# A nanobody against a YtkA-like domain

The target is a YtkA-like domain-containing protein from Hyphomicrobiales, and the binder is a 112-residue nanobody. All structures and outcomes here are model predictions, and experiments could show something different. Residues are numbered sequentially along each chain, not by an antibody scheme.

Target sequence: MSRLPPTASLAVLALLTAAPALAADRATVAVSCVPAGSSLVFDCTFRLTNARTGAPLDGAELTVGADMPSMPLAHNVRPVAAKPTGAPGEYTARLELEMTGDWALRIKVGGPLRDQLVEVLSFTEDAAGPPARKAGRPRPGDRR

Starting design: EVQLVESGGGLVQAGGSLRLSCVASGITYSIFAMAWYRQPPGNERDWVATISGDKTYYADSVKGRFTVSRDNAKNTLYLQMNSLEPEDTATYYCWDFGYRIWGQGTLVTVSS

Predicted complex (target, then binder):
Amino acid sequence: MSRLPPTASLAVLALLTAAPALAADRATVAVSCVPAGSSLVFDCTFRLTNARTGAPLDGAELTVGADMPSMPLAHNVRPVAAKPTGAPGEYTARLELEMTGDWALRIKVGGPLRDQLVEVLSFTEDAAGPPARKAGRPRPGDRR
Amino acid sequence: EVQLVESGGGLVQAGGSLRLSCVASGITYSIFAMAWYRQPPGNERDWVATISGDKTYYADSVKGRFTVSRDNAKNTLYLQMNSLEPEDTATYYCWDFGYRIWGQGTLVTVSS
């Protein structure tokens, strides 16, 4: 009794297991945007901290892009490099938005720590803050 | 846990003044930026003022009448409201940009 096994092409799935990061260093960001003198132009300040230790993250390379989650076309705002302000872990960038509404800020962190963070803000002509939905506003006629 | 508690709301006649306070408790790192918002009856929550570092910013409807400030030693945000008008009637909320939390609000009613 001789049976030849079928030739199975064993695709060696390289298990790209992410090695556990020693010290698990990740970033946390806080964002505040204020008007910069022109309609829909904002100076945004970013406070970047180590999520494990709470220490300010200096010397990071921050790139900030933005898109609107509500639009099918996501290509609206070119990424800009944020600059240090001189305060610990603090960076600033000028964003030029095309309209009011909710914008997802994509904050790419490079340098000694690598991360990508997303902060959704609601922009009016003269302010930026949490999205209106996050404020818990009831909808007319919504029954739950 | 971090909490924000507003106080100082009440009933005031048009032309009057109020000072609102927002006390932050449970703070584990320094306050970054804070803002006041207000929600008129039956309306959406509108931005009023922001303080970030030493800089202050105001909605056009309140410029020259309202002043935002803070006392970092007390972790307290203030809103001085002068020359109040009936359209200033709202529940006033503080917001912390770092902790991403709201207070529970304080009601301001301005009678004509």

The starting design lies across several target strands and a neighbouring loop. In CDR1, Phe32 rests on target Ala30, Val31, Ser32, Thr45 and Arg47, while Tyr29 packs against that arginine and Ser30 forms a backbone hydrogen bond with it. Tyr57 of CDR2 covers target Val34. In CDR3, Phe97 sits on target Ser32, and Arg100 makes a salt bridge with target Glu119 and a hydrogen bond to the backbone of target Val29.

The target's loop is met largely by the nanobody framework. Trp47 lies against target Asp126 and Ala127, Tyr37 hydrogen-bonds to the backbone of target Ala128, and Trp102 joins Trp95 of CDR3 on target Pro130.

## CDR1 and CDR2 beside the strands

Round 1. With S30D in CDR1, the modelled complex seems about as tightly bound as the starting design. Asp30 keeps the backbone hydrogen bond that Ser30 makes with target Arg47. A carboxylate might be expected to pair with that arginine, but no salt bridge appears, so the side chain probably contributes little. The starting design stays in place.

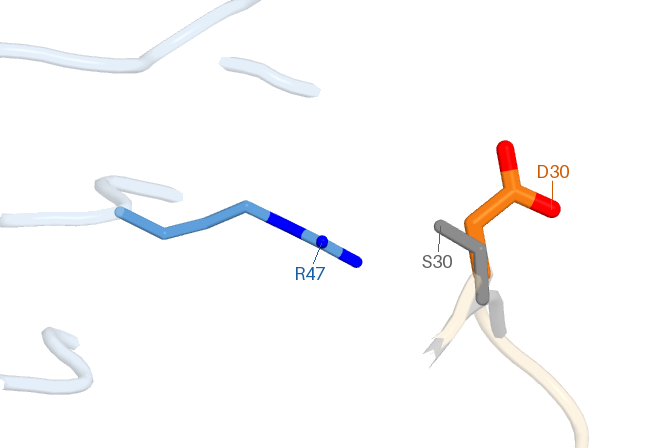
S30D beside target Arg47, with the old side chain in gray, the new one in orange and the target's residues in blue. Only one of the repeated predictions is pictured each time, with dashes for its possible hydrogen bonds; the description keeps to bonds found in a majority of the models.

Round 2. Carrying S30D+S52F, the nanobody is predicted to be a far weaker binder than the starting design, and it has no reliable docked position. Ser52 of CDR2 only grazes target Ser32 beforehand. Since S30D alone makes little difference, suspicion falls on the phenylalanine, whose ring may not fit where a small polar side chain does. The pair is dropped.

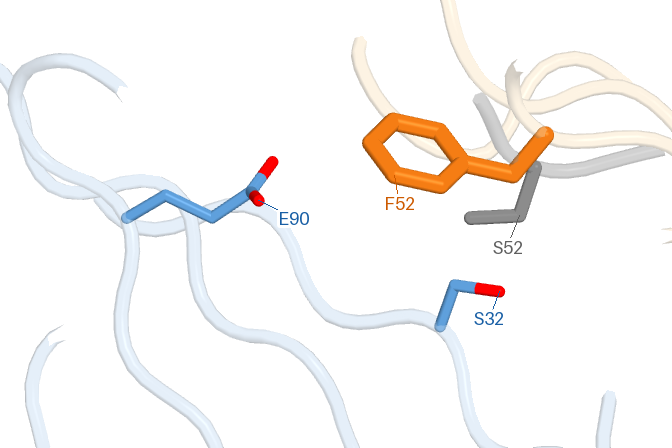
S52F, laid onto the earlier design's pose, with target Ser32 and Glu90.

Round 3. Where I31V is made in CDR1, predicted affinity climbs. Ile31 has only a glancing contact with target Arg47, whereas Val31 forms a backbone hydrogen bond with it. Valine keeps the branched, hydrophobic character with one carbon fewer, which may let the main chain settle better against the arginine. I31V is carried forward, and this variant becomes the best design so far.

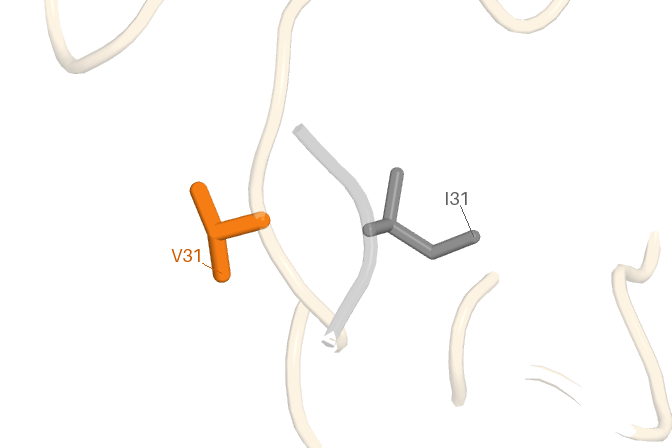
I31V, with no target residue close enough to be drawn.

## CDR3 and CDR2 over target Ala30, Ser32 and Val34

Round 4. The substitution is G98R in CDR3, and the computed verdict is strongly destabilizing for binding. Gly98 hardly reaches target Ala30, and with arginine there the complex cannot be placed with confidence. A positive charge may be unwelcome beside this small nonpolar residue, on a face that already carries target Arg47, though no contact confirms that. Gly98 stays.

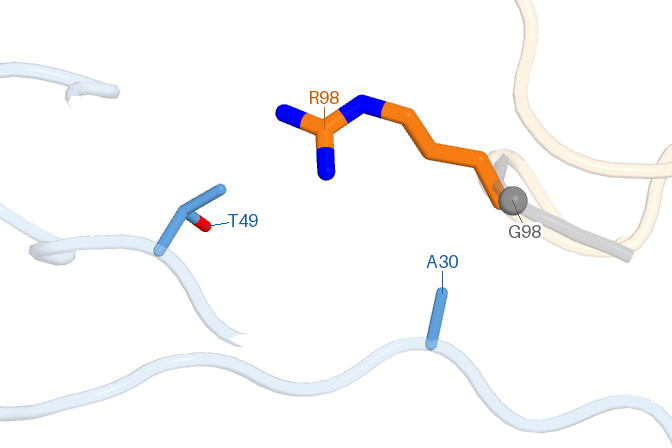
G98R near target Ala30 and Thr49.

Round 5 looks at Y57I+R100L, and the prediction is that binding is greatly reduced. Beforehand, Tyr57 lies on target Val34, and Arg100 both packs against target Glu119 and forms a salt bridge with it. The variant has no dependable pose. Isoleucine lacks the broad face of a ring and leucine cannot pair with a carboxylate, so either change could be responsible. Neither is kept.

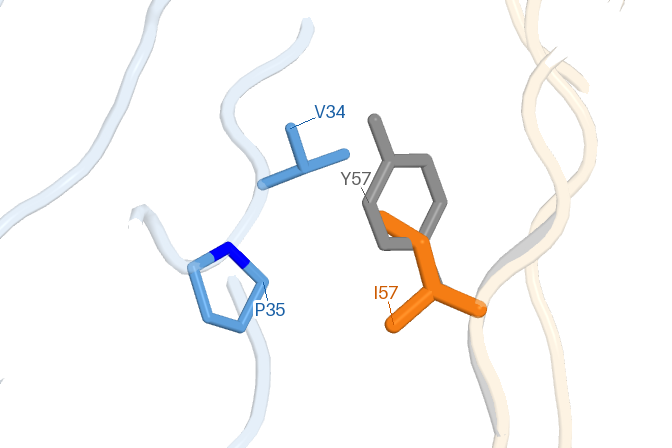
Y57I, overlaid on the earlier design's pose, with target Val34 and Pro35.

Round 6. With T50A in CDR2, the complex seems far more loosely bound in the prediction, and no trustworthy arrangement emerges. Thr50 only brushes target Val34, a contact too slight to explain so large a loss. Alanine removes both a hydroxyl and a methyl group, which may help shape this face of the nanobody. Thr50 is retained.

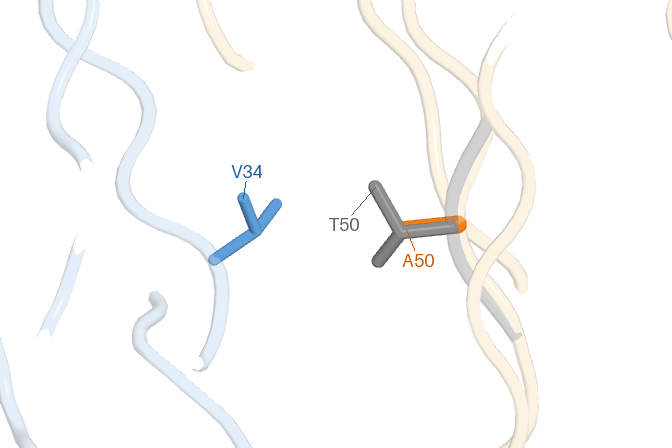
T50A, placed on the earlier design's pose, beside target Val34.

Round 7. Carrying F97S in CDR3, the nanobody is expected to bind far more weakly than the best design so far. Phe97 spans two parts of the site, touching target Ser32 in a strand and target Gly129 in the loop. Such small residues leave room for a flat ring to lie close. Serine probably cannot fill that space, and the model finds no convincing pose. The substitution is discarded.

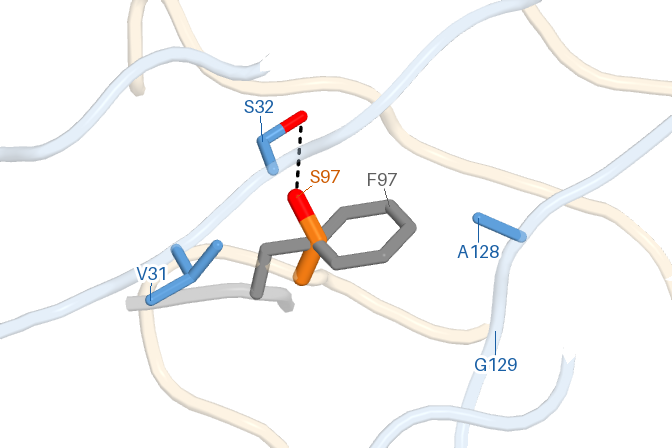
F97S among target Val31, Ser32, Ala128 and Gly129.

Round 8. Where T50I+Y57K is made, predicted affinity falls steeply. Locally the contacts look richer: Ile50 packs on target Val34 where threonine only skims it, and Lys57 keeps the tyrosine's contact with that valine while adding a hydrogen bond to the backbone of target Pro35. However, the nanobody shifts, and Arg100 stops packing against target Glu119. The local gains may come at the expense of the overall fit, and the blame cannot be divided between the two substitutions. Both are set aside.

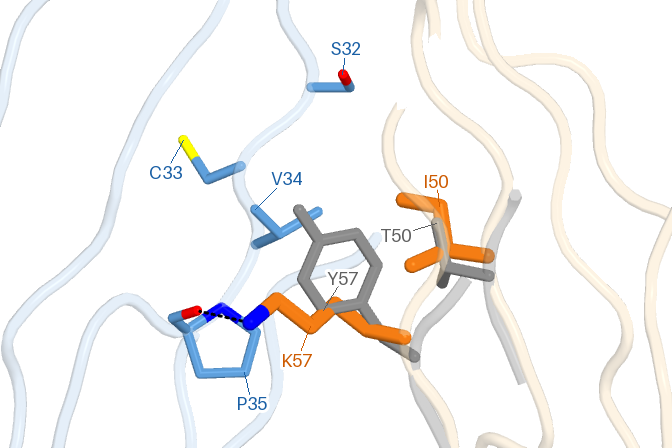
T50I+Y57K along target Ser32, Cys33, Val34 and Pro35.

Round 9. The substitution is F97Y, and it is computed to be strongly destabilizing for binding. Phe97 lies against target Ser32 and Gly129, while the tyrosine variant has no well-defined pose. The only addition is a hydroxyl, which suggests that the tip of the ring sits where extra length or polarity is hard to accommodate. Phe97 stays.

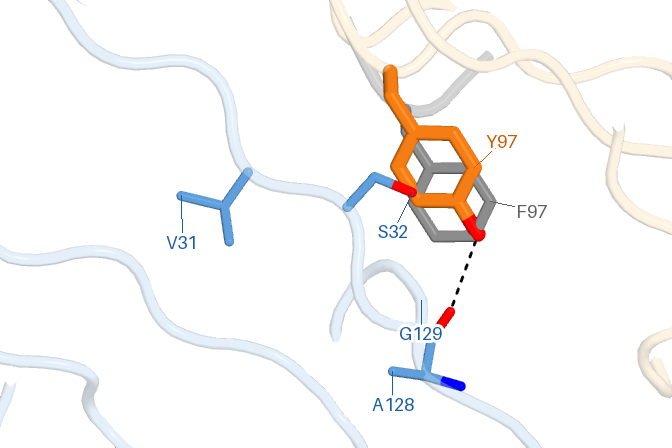
F97Y with target Val31, Ser32, Ala128 and Gly129.

## Around target Arg47, Glu119 and Pro130

Round 10 looks at Y29F+R100L, which is predicted to reduce binding sharply. Before the change, Tyr29 packs on target Arg47 and Arg100 pairs with target Glu119. Afterwards no pose can be trusted. Y29F keeps its ring and loses only a hydroxyl, whereas R100L removes a charge and also features in round 5. The lost salt bridge is therefore the likelier cause, although neither round isolates it. The pair is not adopted.

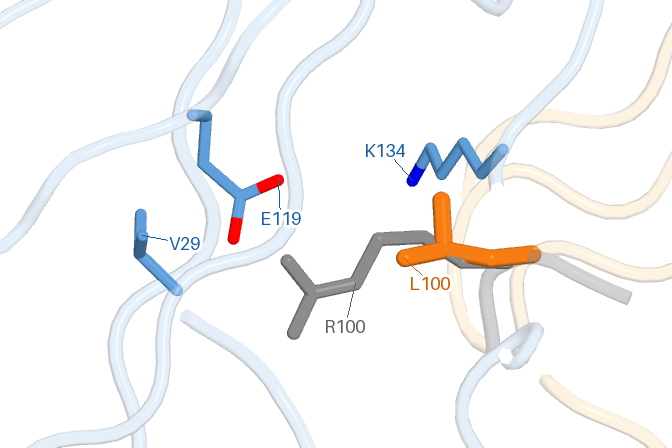
R100L with target Val29, Glu119 and Lys134.

Round 11. With G98L, the modelled complex seems more tightly bound. Like glycine, Leu98 makes only marginal contact with target Ala30, and Arg100 loses its packing against target Glu119, so the contacts do not explain the gain. Leucine may restrict the flexibility of CDR3. Its success also suggests that the trouble with arginine in round 4 lies in charge or reach, since a sizeable side chain can fit here. G98L joins I31V in the best design so far.

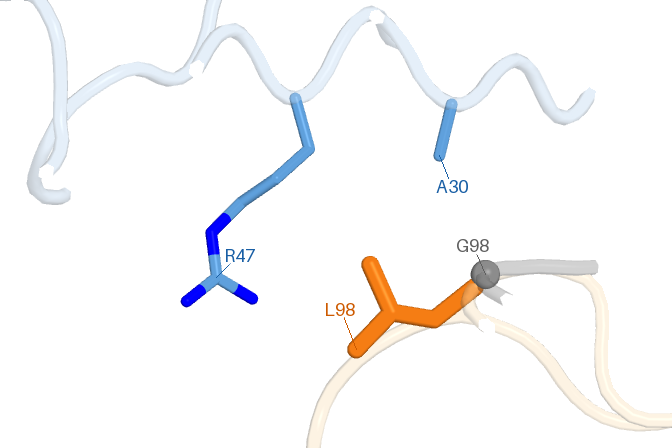
G98L near target Ala30 and Arg47.

Round 12. Carrying S52D+W95Y, the nanobody is predicted to be a much weaker binder than the best design so far. Tyr95 packs on target Pro130 just as Trp95 does. Ser52 has no consistent contact at this stage, while Asp52 just reaches target Thr45, and the pose moves. The new charge is a plausible culprit, but this round cannot separate it from the smaller ring. The pair is rejected.

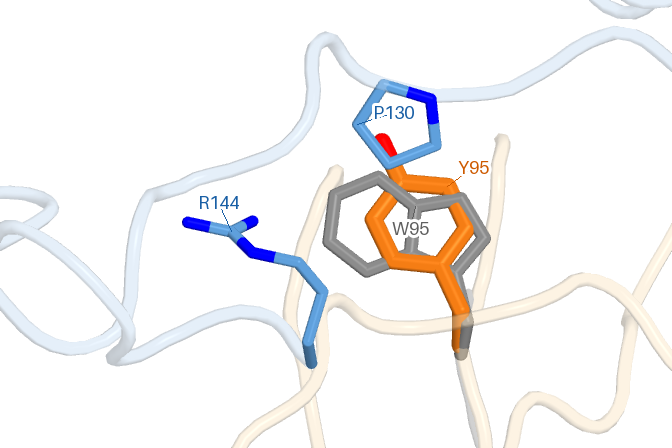
W95Y with target Pro130 and Arg144.

Round 13. Where R100V is made, predicted affinity drops a long way. Arg100 forms a salt bridge with target Glu119 and a hydrogen bond to the backbone of target Val29, whereas Val100 holds no lasting contact with the target. This single substitution supports the reading of rounds 5 and 10: the position seems to need a long, positively charged side chain to reach the glutamate. Arg100 is retained.

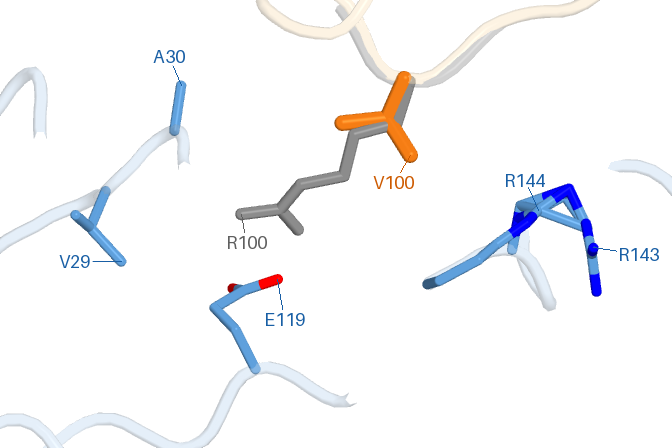
R100V with target Val29, Ala30, Glu119, Arg143 and Arg144.

## The target's loop and the strands beside it

Round 14. The substitution is F97Y, now alongside Leu98, and the computed verdict is destabilizing for binding. The loss is smaller than in round 9, and this time the contacts can be read. Tyr97 stays on target Ser32 and gains a hydrogen bond to the backbone of target Ala128, but gives up phenylalanine's packing on target Gly129. The polar bond apparently does not repay the loss of close nonpolar contact. Phe97 stays.

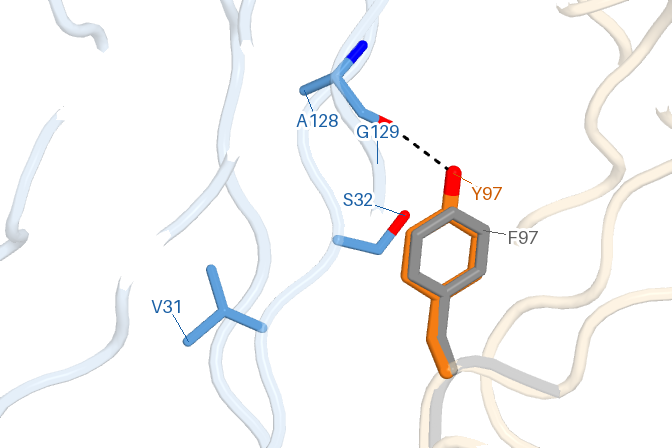
F97Y in the Leu98 design, with target Val31, Ser32, Ala128 and Gly129.

Round 15 looks at W95Y+R100K, and the prediction is that it enhances binding. Tyr95 keeps an aromatic face on target Pro130. Lys100 preserves the salt bridge with target Glu119, though not arginine's hydrogen bond to target Val29.

The nanobody also shifts. Tyr37 regains its hydrogen bond to the backbone of target Ala128, Thr50 now packs on target Val34, and Trp47 trades target Asp126 for Pro35, while Phe97 leaves target Gly129. Two smaller side chains that keep the same chemistry may allow better seating, but neither can be credited alone. Both are carried forward into the best design so far.

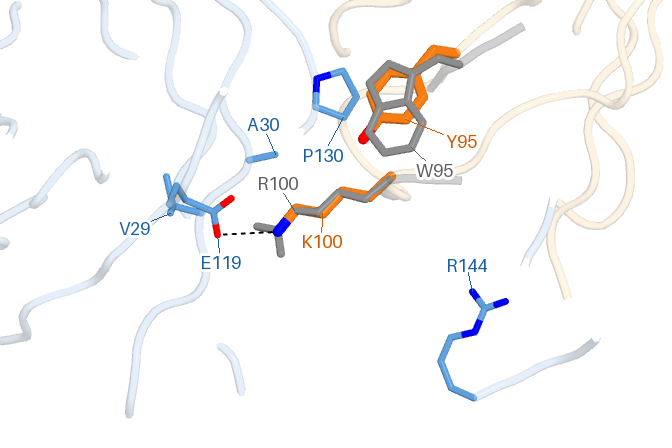
W95Y+R100K with target Val29, Ala30, Glu119, Pro130 and Arg144.

Round 16. With S52D, the predicted complex seems far more loosely bound. Ser52 only grazes target Thr45. Asp52 hydrogen-bonds to it, but also brings a negative charge close to target Glu90, and the pose shifts. Repulsion between the carboxylates probably outweighs the new bond, and the result points to the aspartate as the main problem in round 12 too. Ser52 is kept.

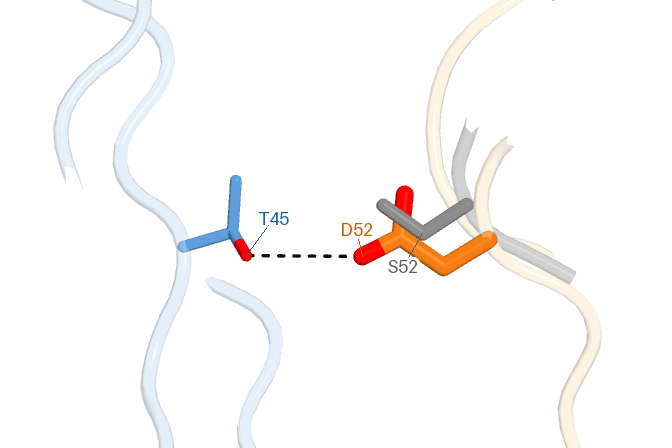
S52D beside target Thr45.

Round 17. Carrying Y95D, the nanobody is expected to be a far weaker binder than the best design so far, and no reliable pose remains. Tryptophan and tyrosine both offer target Pro130 a flat aromatic surface, a common partner for a proline ring. Aspartate is short and charged, and presumably cannot stand in for either. Tyr95 stays.

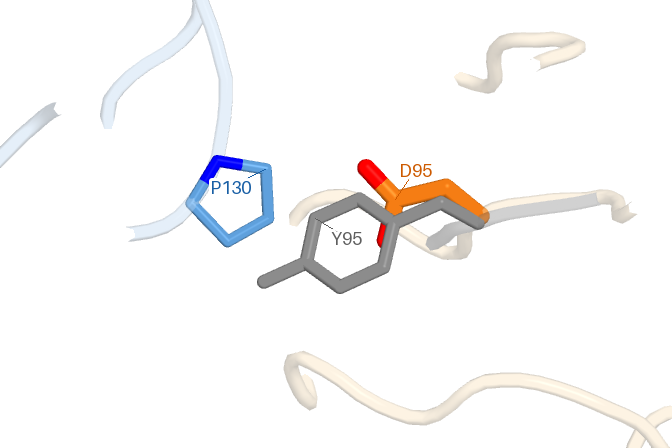
Y95D, superimposed on the earlier design's pose, with target Pro130.

Round 18. Where T50V is made, predicted affinity slips. Valine has nearly the shape of threonine, with a methyl in place of the hydroxyl, yet the packing on target Val34 fades to a light touch. The nanobody moves, Tyr37 loses its hydrogen bond to target Ala128, and Trp47 comes off target Pro35. Alanine, isoleucine and valine all lack the hydroxyl and all appear in variants that fare worse, so it may help position this face, although it shows no hydrogen bond to the target. Thr50 is retained.

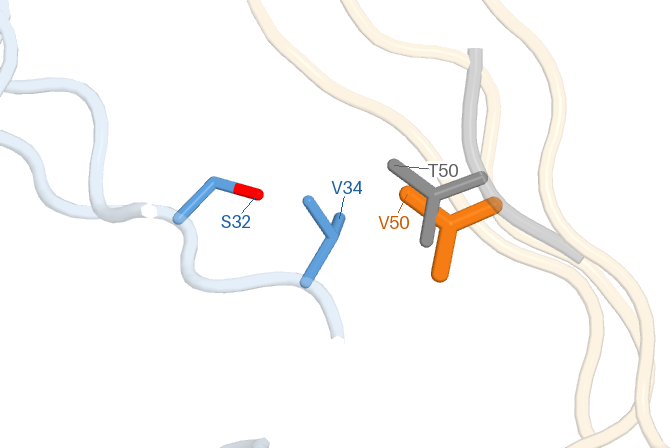
T50V with target Ser32 and Val34.

## What this target wants from a binder

The best design overall comes from round 15 and carries I31V+W95Y+G98L+R100K. It is predicted to bind far better than the starting design, and its interface is modelled with confidence.

Final design: EVQLVESGGGLVQAGGSLRLSCVASGITYSVFAMAWYRQPPGNERDWVATISGDKTYYADSVKGRFTVSRDNAKNTLYLQMNSLEPEDTATYYCYDFLYKIWGQGTLVTVSS

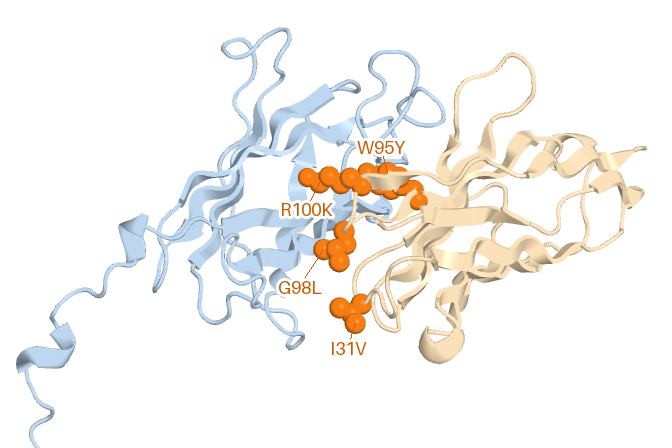
The whole final complex, with the target in pale blue, the binder in pale orange and the side chains that differ from the start as orange spheres.

The predictions favor a largely aromatic binding surface with one well-placed positive charge. On the strands, binder Phe32 covers the patch from target Ala30 to Arg47, Phe97 lies on target Ser32, and Thr50 and Tyr57 meet target Val34. At the loop, binder Tyr95 and Trp102 rest on target Pro130, Tyr37 bonds to the backbone of target Ala128, and Trp47 links target Ala127 with Pro35. Phe32 and those three framework residues are never varied, and Tyr57 changes only in pairs, so their importance is inferred mainly from contacts.

Among the binder positions tested, the predictions favor lysine or arginine at 100 to pair with target Glu119, an aromatic ring at 95, phenylalanine at 97, threonine at 50 and a small neutral serine at 52. Valine at 31 and leucine at 98 help despite little direct side-chain contact, and position 30 accepts serine or aspartate.

They disfavor aliphatic side chains at 50 and 100, arginine at 98, serine or tyrosine at 97, aspartate at 95, and an acid or probably a bulky ring at 52, near target Glu90. An added hydrogen bond is no guarantee of better predicted binding here: in rounds 8, 14 and 16 it comes with lost packing or a like charge nearby, and the design fares worse.